A glutamate flanked by largely hydrophobic strand residues marked the binding site on the target, a branched-chain amino acid ABC transporter substrate-binding protein from Eubacteriales. The binder was an antibody Fv. All structures and outcomes described here were computed, and none was measured.

Target: MSVVDINKVDGIGISKDGNKLMLLITDHLDWTNEYEHIIHLQNKINAYINFLETEQYKEVYPNKQFEHYCIEIHFKYELSSNCLKFINVVNEQLKKNHITIETIVV

Starting design: VH: QITLKESGPTLVKPTQTLTLTCTFSGFSYSTDFNLFSWIRQPPGKALEWLASIIRYFEIHNNPSLKSRLTVTKDTSKNQVVLTMTNMDPVDTATYYCARMLDRRGEDTGFDVWGQGTLVTVSS VL: DIQMTQSPSSLSTSVGDRVTITCRASQGISNYLAWYQQKPGKAPKLLIYAASKLQSGVASRFSGSGSGTDFTFTISSLQPEDVATYFCQQYYTTDMTFGQGTKLEIK

In silico complex, binder last:
Amino acid sequence: MSVVDINKVDGIGISKDGNKLMLLITDHLDWTNEYEHIIHLQNKINAYINFLETEQYKEVYPNKQFEHYCIEIHFKYELSSNCLKFINVVNEQLKKNHITIETIVV
Amino acid sequence: QITLKESGPTLVKPTQTLTLTCTFSGFSYSTDFNLFSWIRQPPGKALEWLASIIRYFEIHNNPSLKSRLTVTKDTSKNQVVLTMTNMDPVDTATYYCARMLDRRGEDTGFDVWGQGTLVTVSS
Amino acid sequence: DIQMTQSPSSLSTSVGDRVTITCRASQGISNYLAWYQQKPGKAPKLLIYAASKLQSGVASRFSGSGSGTDFTFTISSLQPEDVATYFCQQYYTTDMTFGQGTKLEIK
């Protein structure tokens, strides 16, 4: 399970206040192949958006409703400038869907 | 100095739910970057990773499908809890709690293990 | 998932001999590979992490090498206390997997 595997959710949880569904992306890739790395992120994020839109999380939390959704990305390596720009653009596009992307360098 | 200790029942009947508690201590800082994992070993067999928790994220092979496993963390009690439903005799194993530090430049493998607890599933 | 295949499954050799155990990953795992020692009735003990880095407090006769898919664990001069089962483990992805183990015995 990682950013390169679009068929799996790397981690799932509920925020401390109970109001957000939290999805984890684990990103172990360095930035040597930046273009391919960003393509992996795009594909993984799109798979998570589909997971949210099709409400597949109800198989895990059948009796819960969420008003907000967060995709939290754990990077092994500091983000490149282009990745930061990519994340900012995607974050603005998803705002209307109540989906936010947060990043942590671990 | 950092320690993990498993506790819970040692004998359960088929179909029952197992609850195991891992109590952790000796941490000087936040445990946010500690990956706590449950790993089991049937007698004479290989180690099998079951599930992990980091921050509030539960990690197992397919969290979107029906699962026998639930992992929770209560930092106020210094505990990580495994719940495993519908136990079967094939689930008889020693259950370990283990920690990996999951930070850039500090990844160490599972460098802290509990002593393990043998759980027998029998009528 | 990433399958880890160890070779050999068991090994019997003499005190003072050089021991080599191999581990192969089904896909590239960079250097995210650990080696563990496990004695009967005990929890595993981490010996090597990041494929080649010696864990603190571990004897220098233990070493590891490799990257990508092929990894090697070596005991330079076998000691009586090294009788154990040895496991490799990948932590490249969060669905971590262990090798089946290599049981090491003294002739």
């Amino acid at each position: 399970m990682s950013v390169v595997d679009i068929n799996k959710v790397d981690g799932i949880g509920i925020s401390k206040d109970g109001n957000k569904l939290m999805l984890l992306i684990t990103d172990h890739l360095d930035w040597t192949n930046e273009y391919e790395h960003i393509i992996h992120l795009q594909n993984k994020i799109n798979a998570y958006i589909n997971f949210l839109e099709t409400e597949q999380y109800k198989e895990v939390y059948p009796n819960k409703q969420f008003e907000h959704y967060c995709i939290e990305i754990h990077f092994k390596y500091e983000l490149s400038s282009n990745c930061l720009k990519f994340i900012n653009v995607v974050n603005e596009q998803l705002k209307k869907n109540h989906i936010t992307i947060e990043t942590i360098v671990v | 100095q950092i320690t993990l200790k498993e506790s819970g029942p040692t004998l359960v009947k088929p179909t029952q739910t197992l609850t195991l508690t891992c109590t952790f201590s000796g941490f000087s800082y936040s445990t946010d970057f500690n990956l706590f994992s449950w790993i089991r070993q049937p007698p004479g067999k290989a180690l099998e990773w079951l599930a992990s928790i980091i921050r509030y994220f539960e990690i197992h092979n397919n969290p979107s499908l029906k699962s026998r496993l639930t992992v929770t963390k209560d930092t106020s009690k210094n505990q990580v809890v495994l719940t495993m439903t519908n136990m079967d005799p094939v689930d008889t194993a020693t259950y370990y709690c283990a920690r990996m530090l999951d930070r850039r430049g500090e990844d160490t493998g599972f460098d802290v293990w509990g002593q393990g607890t043998l759980v027998t599933v029998s009528s | 998932d990433i399958q880890m295949t160890q070779s050999p499954s068991s090994l019997s050799t003499s005190v003072g001999d050089r021991v080599t155990i191999t581990c192969r990953a089904s896909q590239g795992i960079s250097n995210y590979l650990a080696w563990y020692q496990q004695k009967p009735g005990k929890a595993p003990k981490l010996l090597i992490y990041a494929a080649s880095k010696l864990q603190s407090g571990v004897a220098s006769r233990f070493s590891g090498s490799g990257s990508g898919t092929d990894f090697t664990f070596t005991i330079s001069s076998l000691q009586p206390e090294d009788v154990a089962t040895y496991f490799c483990q990948q932590y490249y992805t969060t669905d971590m997997t262990f090798g089946q183990g290599t049981k090491l015995e003294i002739k």

The prefixes H: and L: denote the binder's heavy and light chains, each numbered sequentially, and unprefixed residues belong to the target. Initially, CDR-H2 lay against that glutamate, Glu72, while CDR-H3 reached Lys76 and Val106, and CDR-L3 met Met1, Thr26 and His28.

## Variant 1: H:Tyr29 and H:Asp102

H:Tyr29→Asp changed a CDR-H1 residue without stable target contact, and H:Asp102→Leu replaced a CDR-H3 salt-bridge partner of Lys76. Predicted affinity increased greatly, and this became the working design. Neither new residue engaged the target steadily, and H:Tyr56 lost its hydrogen bond to Glu72, so the contacts did not explain the gain.

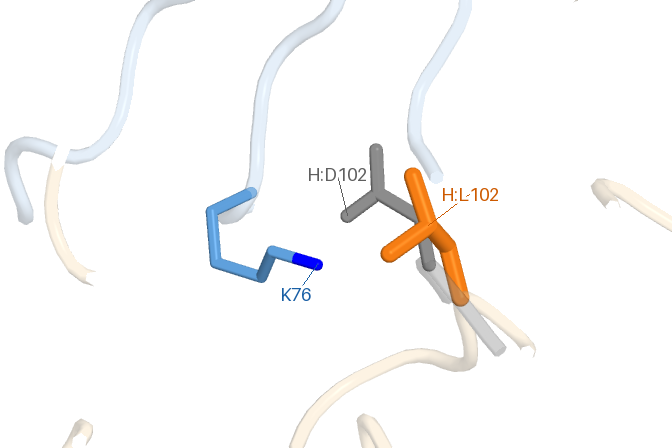
H:Asp102→Leu near Lys76, with the old side chain gray, the new one orange and the target blue. In every panel, a dashed line is a polar contact in that particular model; only those that persist from model to model count as bonds in the text.

## Variant 2: H:Tyr56 and H:His60

In CDR-H2, H:Tyr56→Glu replaced a ring resting on Met22, and H:His60→Leu a residue grazing Met1. The variant was predicted to bind better, and both mutations were carried forward. Both contacts persisted, although H:Glu56 now sat near the like-charged Glu72. That is normally unfavorable, leaving the source of the improvement unclear.

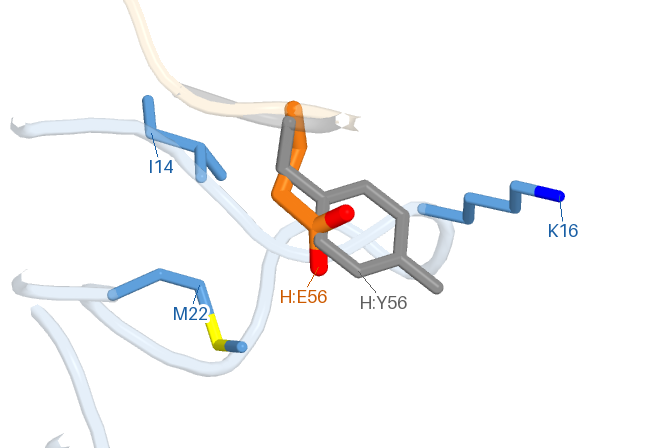
H:Tyr56→Glu beside target Ile14, Lys16 and Met22.

## Variant 3: H:Phe33 and L:Tyr92

H:Phe33→Leu altered the CDR-H1 ring covering Ile104 and Val106, and L:Tyr92→Arg the CDR-L3 ring against His28. The pair ranked lower and was dropped. The arginine still met His28, but the leucine reached only Val106, leaving Ile104 to H:Arg55. Reduced hydrophobic coverage may have contributed, although neither mutation was tested alone.

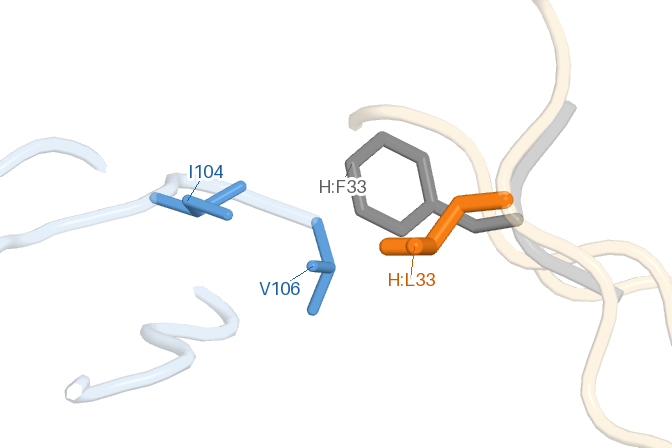
H:Phe33→Leu with target Ile104 and Val106.

## Variant 4: H:Glu56

H:Glu56→Asn neutralized the side chain lying against Met22 and close to Glu72. Predicted affinity was essentially unchanged, so the glutamate stayed. The asparagine gave up the Met22 contact and hydrogen-bonded to the Ile14 backbone. Either these changes offset one another, or the repulsion from Glu72 had cost little.

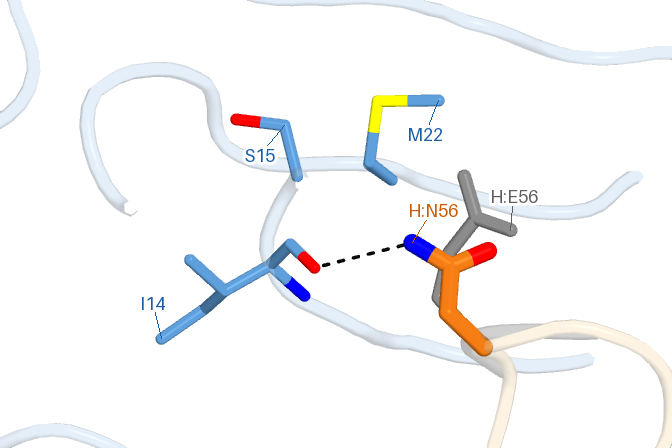
H:Glu56→Asn near target Ile14, Ser15 and Met22.

## Variant 5: H:Arg55 and L:Thr93

H:Arg55→Tyr replaced the CDR-H2 salt-bridge partner of Glu72, while L:Thr93→Val changed a CDR-L3 residue brushing Met1, Ser2 and His28. Predicted affinity decreased sharply, and neither was kept. The complex could not be modelled reliably. Loss of the charge pair, which a neutral ring cannot supply, was a plausible cause.

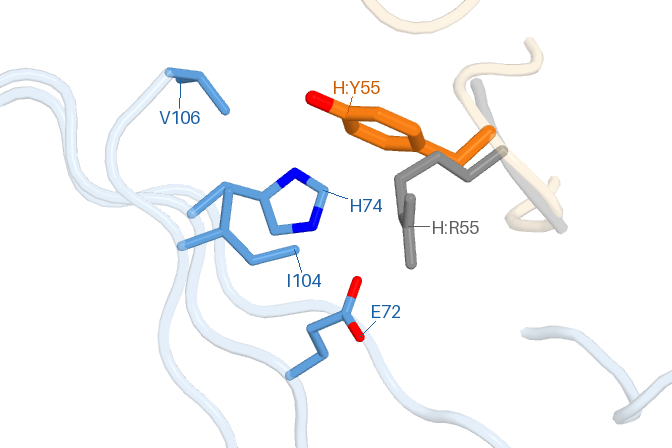
H:Arg55→Tyr with target Glu72, His74, Ile104 and Val106.

## Variant 6: H:Phe57 and L:Thr93

H:Phe57→His changed the CDR-H2 ring nestled among Gly11, Ile12, Met22, Leu23, Leu24 and Glu72, and L:Thr93→Trp enlarged the peripheral threonine near Met1. This combination ranked far lower and was discarded. No dependable binding geometry emerged. A polar imidazole probably suited the hydrophobic patch poorly, though the bulky tryptophan could also have interfered.

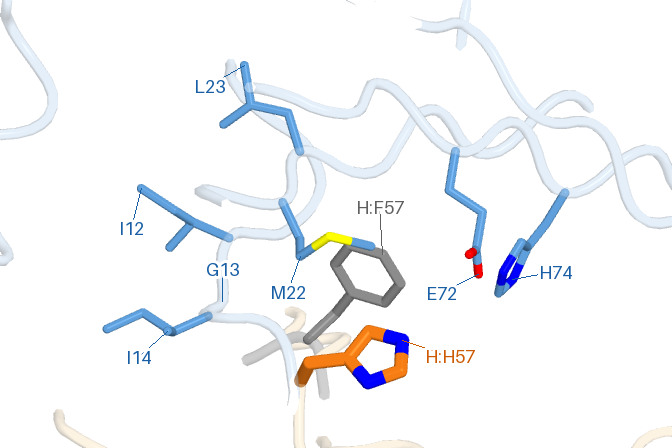
H:Phe57→His laid onto the earlier pose, with target Ile12, Met22, Leu23, Glu72 and His74.

## Variant 7: H:Glu58 and L:Thr94

H:Glu58→Tyr altered a CDR-H2 residue sharing a backbone hydrogen bond with Ile12. In CDR-L3, L:Thr94→Val replaced one that touched Thr26 and hydrogen-bonded to the Met1 backbone. The variant was predicted to bind much worse, and the working design stood.

The tyrosine retained the backbone bond and lay against Ile12 and Val60, while the valine contacted Met1 and Thr26. Elsewhere, H:Glu56 left Met22 and H:Ile59 left Met1. Accommodating the large ring may have disturbed CDR-H2, but this pair alone could not assign the loss.

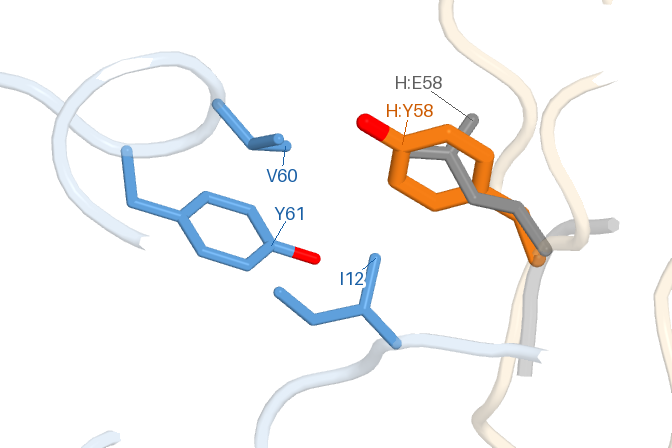
H:Glu58→Tyr beside target Ile12, Val60 and Tyr61.

## Variant 8: H:Gly105 and L:Tyr92

H:Gly105→Ser changed a CDR-H3 glycine skimming Lys76 and Val106, and L:Tyr92→His exchanged the ring on His28. The variant ranked about level and was not adopted. The serine made no lasting contact, and the histidine still rested on His28, suggesting that a smaller ring sufficed there.

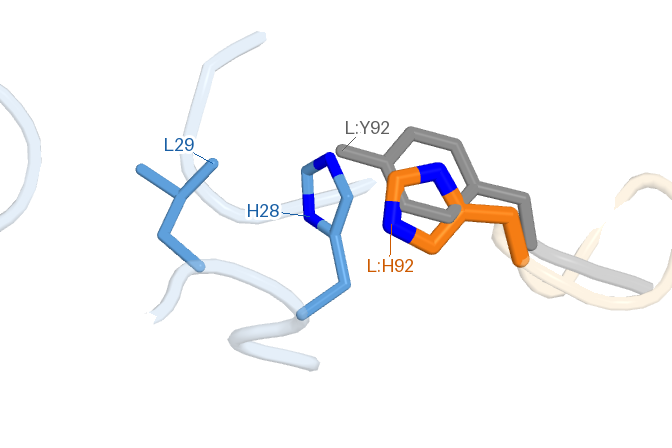
L:Tyr92→His with target His28 and Leu29.

## Variant 9: L:Tyr32 and L:Asp95

L:Tyr32→Met replaced a CDR-L1 ring at the fringe of Lys76 and Tyr77, and L:Asp95→Phe a CDR-L3 residue that touched Met1 and hydrogen-bonded to its backbone. Predicted affinity held steady, and neither mutation was retained. The methionine found no stable partner and the phenylalanine only grazed Met1, so the original contacts appeared dispensable.

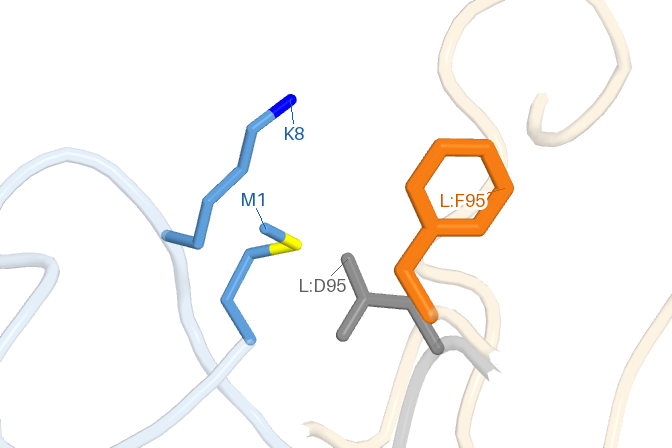
L:Asp95→Phe near target Met1 and Lys8.

## Variant 10: H:Arg104 and H:Gly105

In CDR-H3, H:Arg104→Leu replaced an arginine that paired with Glu78 and lay along Val105, and H:Gly105→Phe enlarged the glycine near Lys76 and Val106. The result ranked far lower and was set aside. Its placement on the target was uncertain. The missing charge, new bulk in the loop, or both could have been responsible.

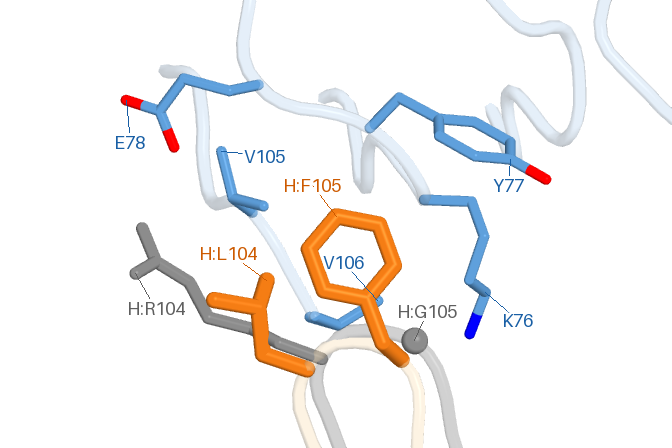
H:Arg104→Leu and H:Gly105→Phe laid onto the earlier pose, with target Lys76, Tyr77, Glu78, Val105 and Val106.

## Variant 11: H:Phe57 and L:Tyr32

H:Phe57→Asn put an amide in place of the ring on the Ile12, Met22 and Leu24 patch, while L:Tyr32→Trp extended the ring bordering Lys76 and Tyr77. Predicted affinity decreased steeply, and both were rejected.

The binder shifted, the asparagine merely brushed Ile12 and Gly13, and H:Glu58 lost its backbone bond to Ile12. The tryptophan met Lys76 and Tyr77 and hydrogen-bonded to the latter, apparently without compensating. As in variant 6, the phenylalanine seemed to anchor CDR-H2.

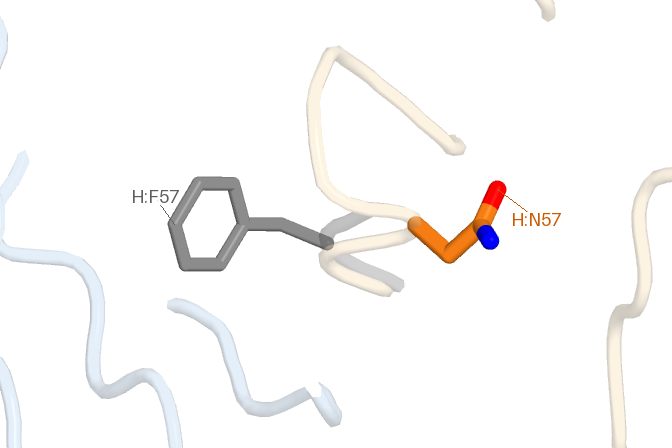
H:Phe57→Asn with the old binder laid onto the new pose and no target residue close enough to draw.

## Variant 12: H:Arg104

H:Arg104→Ile, made alone, changed the residue contacting Glu78 and Val105. It was predicted to bind far worse, so the arginine remained. The isoleucine preserved the Val105 contact but could not form the salt bridge, implying that hydrophobic packing was insufficient here.

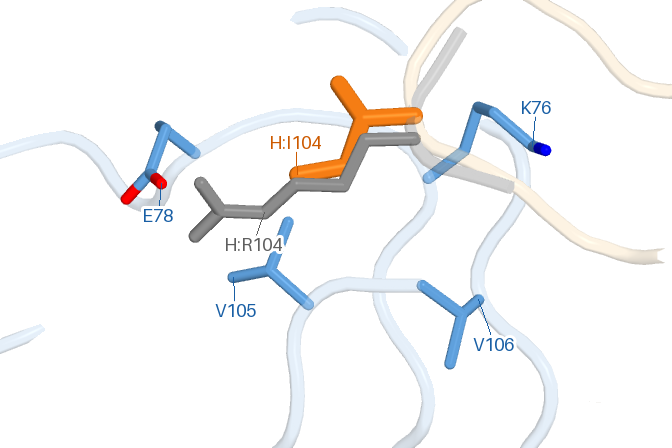
H:Arg104→Ile with target Lys76, Glu78, Val105 and Val106.

## Variant 13: H:Arg104

H:Arg104→Lys substituted another basic residue for the same partner of Glu78 and Val105. The ranking hardly moved, and the working design kept arginine. Lysine maintained both the salt bridge and the packing. Set against isoleucine, this indicated that a positive charge on a long side chain was what mattered.

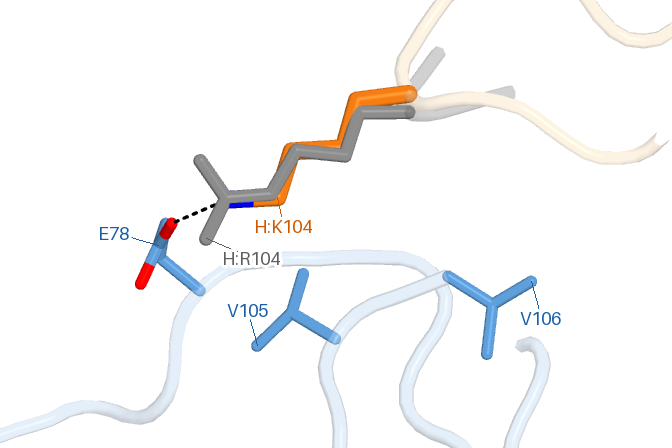
H:Arg104→Lys beside target Glu78, Val105 and Val106.

## Variant 14: L:Thr94

L:Thr94→Val, now on its own, replaced the threonine that touched Thr26 and hydrogen-bonded to the Met1 backbone. Predicted affinity increased, and the mutation joined the working design.

The valine packed against both Met1 and Thr26, and L:Tyr32 gained a hydrogen bond to Tyr77. Exchanging a hydroxyl for a methyl keeps the branched shape, and nonpolar contact with Met1 probably outweighed the lost bond. This also pointed to H:Glu58→Tyr as the liability in variant 7.

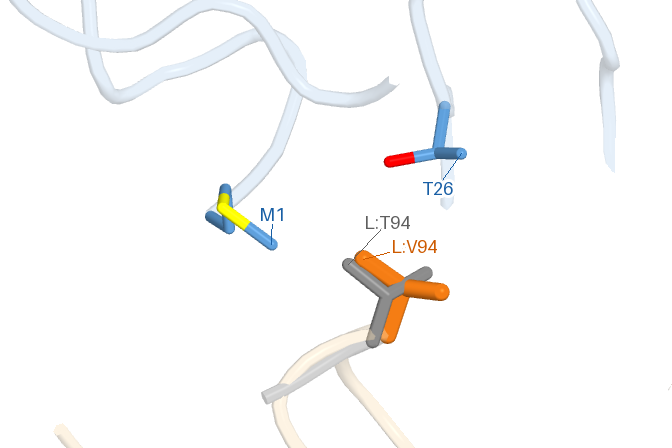
L:Thr94→Val with target Met1 and Thr26.

## Variant 15: H:Arg55 and H:Arg103

H:Arg55→Tyr replaced the arginine that paired with Glu72 and now also lay on Ile104, and H:Arg103→Tyr changed a CDR-H3 residue lightly touching Lys76 and Val106. The variant ranked much lower and was not kept. No trustworthy pose was obtained. The mutation shared with variant 5 again implicated the Glu72 salt bridge, although it was never isolated.

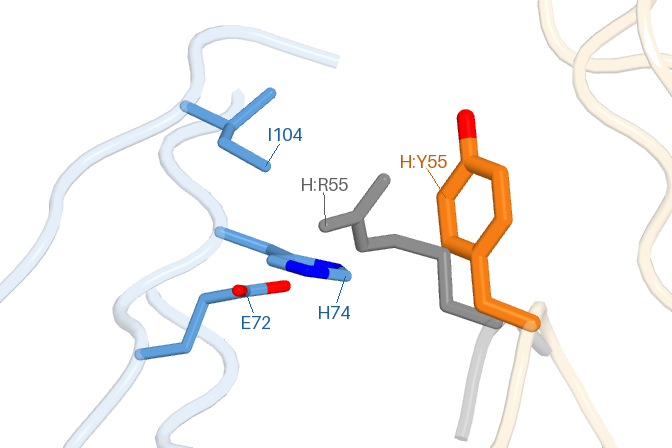
H:Arg55→Tyr laid onto the earlier pose, with target Glu72, His74 and Ile104.

## Variant 16: H:Phe33 and H:Glu56

H:Phe33→Tyr added a hydroxyl to the ring on Ile104 and Val106, and H:Glu56→Tyr restored the starting residue beside Glu72. A large decrease in predicted affinity followed, and both were dropped.

H:Tyr33 kept Val106 but left Ile104 for His74, to which it hydrogen-bonded, while H:Tyr56 rested on Met22. Light-chain hydrogen bonds to Tyr77 and Met1 disappeared. The hydroxyl may have drawn H:Tyr33 off its hydrophobic seat, but a penalty from H:Tyr56 would also fit variant 2.

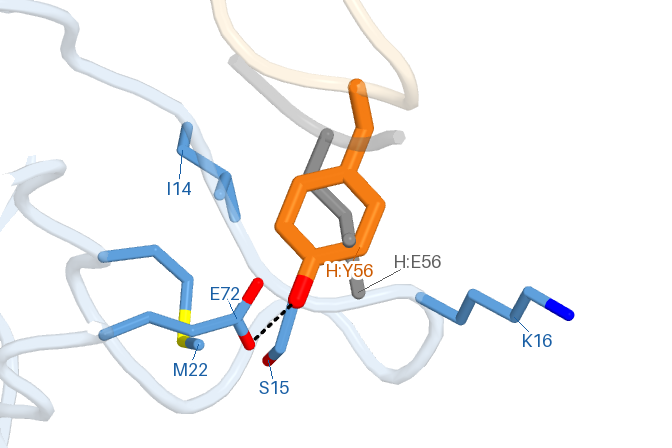
H:Glu56→Tyr near target Ile14, Ser15, Lys16, Met22 and Glu72.

## The final design and the target's preferences

Variant 14 was the best overall and was predicted to bind far better than the start. It carried H:Tyr29→Asp, H:Tyr56→Glu, H:His60→Leu, H:Asp102→Leu and L:Thr94→Val.

Final design: VH: QITLKESGPTLVKPTQTLTLTCTFSGFSDSTDFNLFSWIRQPPGKALEWLASIIREFEILNNPSLKSRLTVTKDTSKNQVVLTMTNMDPVDTATYYCARMLLRRGEDTGFDVWGQGTLVTVSS VL: DIQMTQSPSSLSTSVGDRVTITCRASQGISNYLAWYQQKPGKAPKLLIYAASKLQSGVASRFSGSGSGTDFTFTISSLQPEDVATYFCQQYYTVDMTFGQGTKLEIK

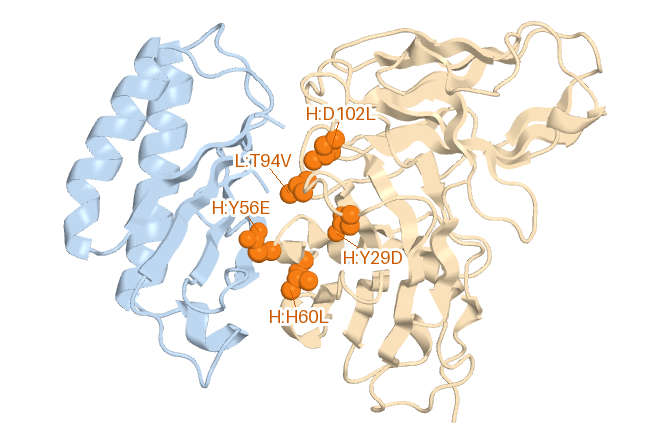
The final complex, with the target pale blue, the binder pale orange and side chains differing from the start as orange spheres.

The predictions favored hydrophobic packing combined with specific charge pairs. The clearest preferences were arginine or lysine at H:104, facing Glu78, and valine over threonine at L:94, against Met1 and Thr26. Paired mutations supported phenylalanine at H:57 on the Ile12, Met22 and Leu24 patch, arginine at H:55 for Glu72, and phenylalanine at H:33 over Ile104 and Val106. The interface also retained the backbone bond from H:Glu58 to Ile12, along with two untested contacts: H:Ile59 on Asp10 and Leu24, and H:Asp107 with Lys76.

H:Asp29 with H:Leu102, and H:Glu56 with H:Leu60, were favored as pairs for no evident structural reason, while H:56, H:105, L:32, L:92 and L:95 tolerated some substitution. The predictions argued against removing the positive charge at H:55 or H:104, placing polar residues at H:57, or introducing tyrosine at H:58 and possibly at H:33 or H:56, even where it made new contacts.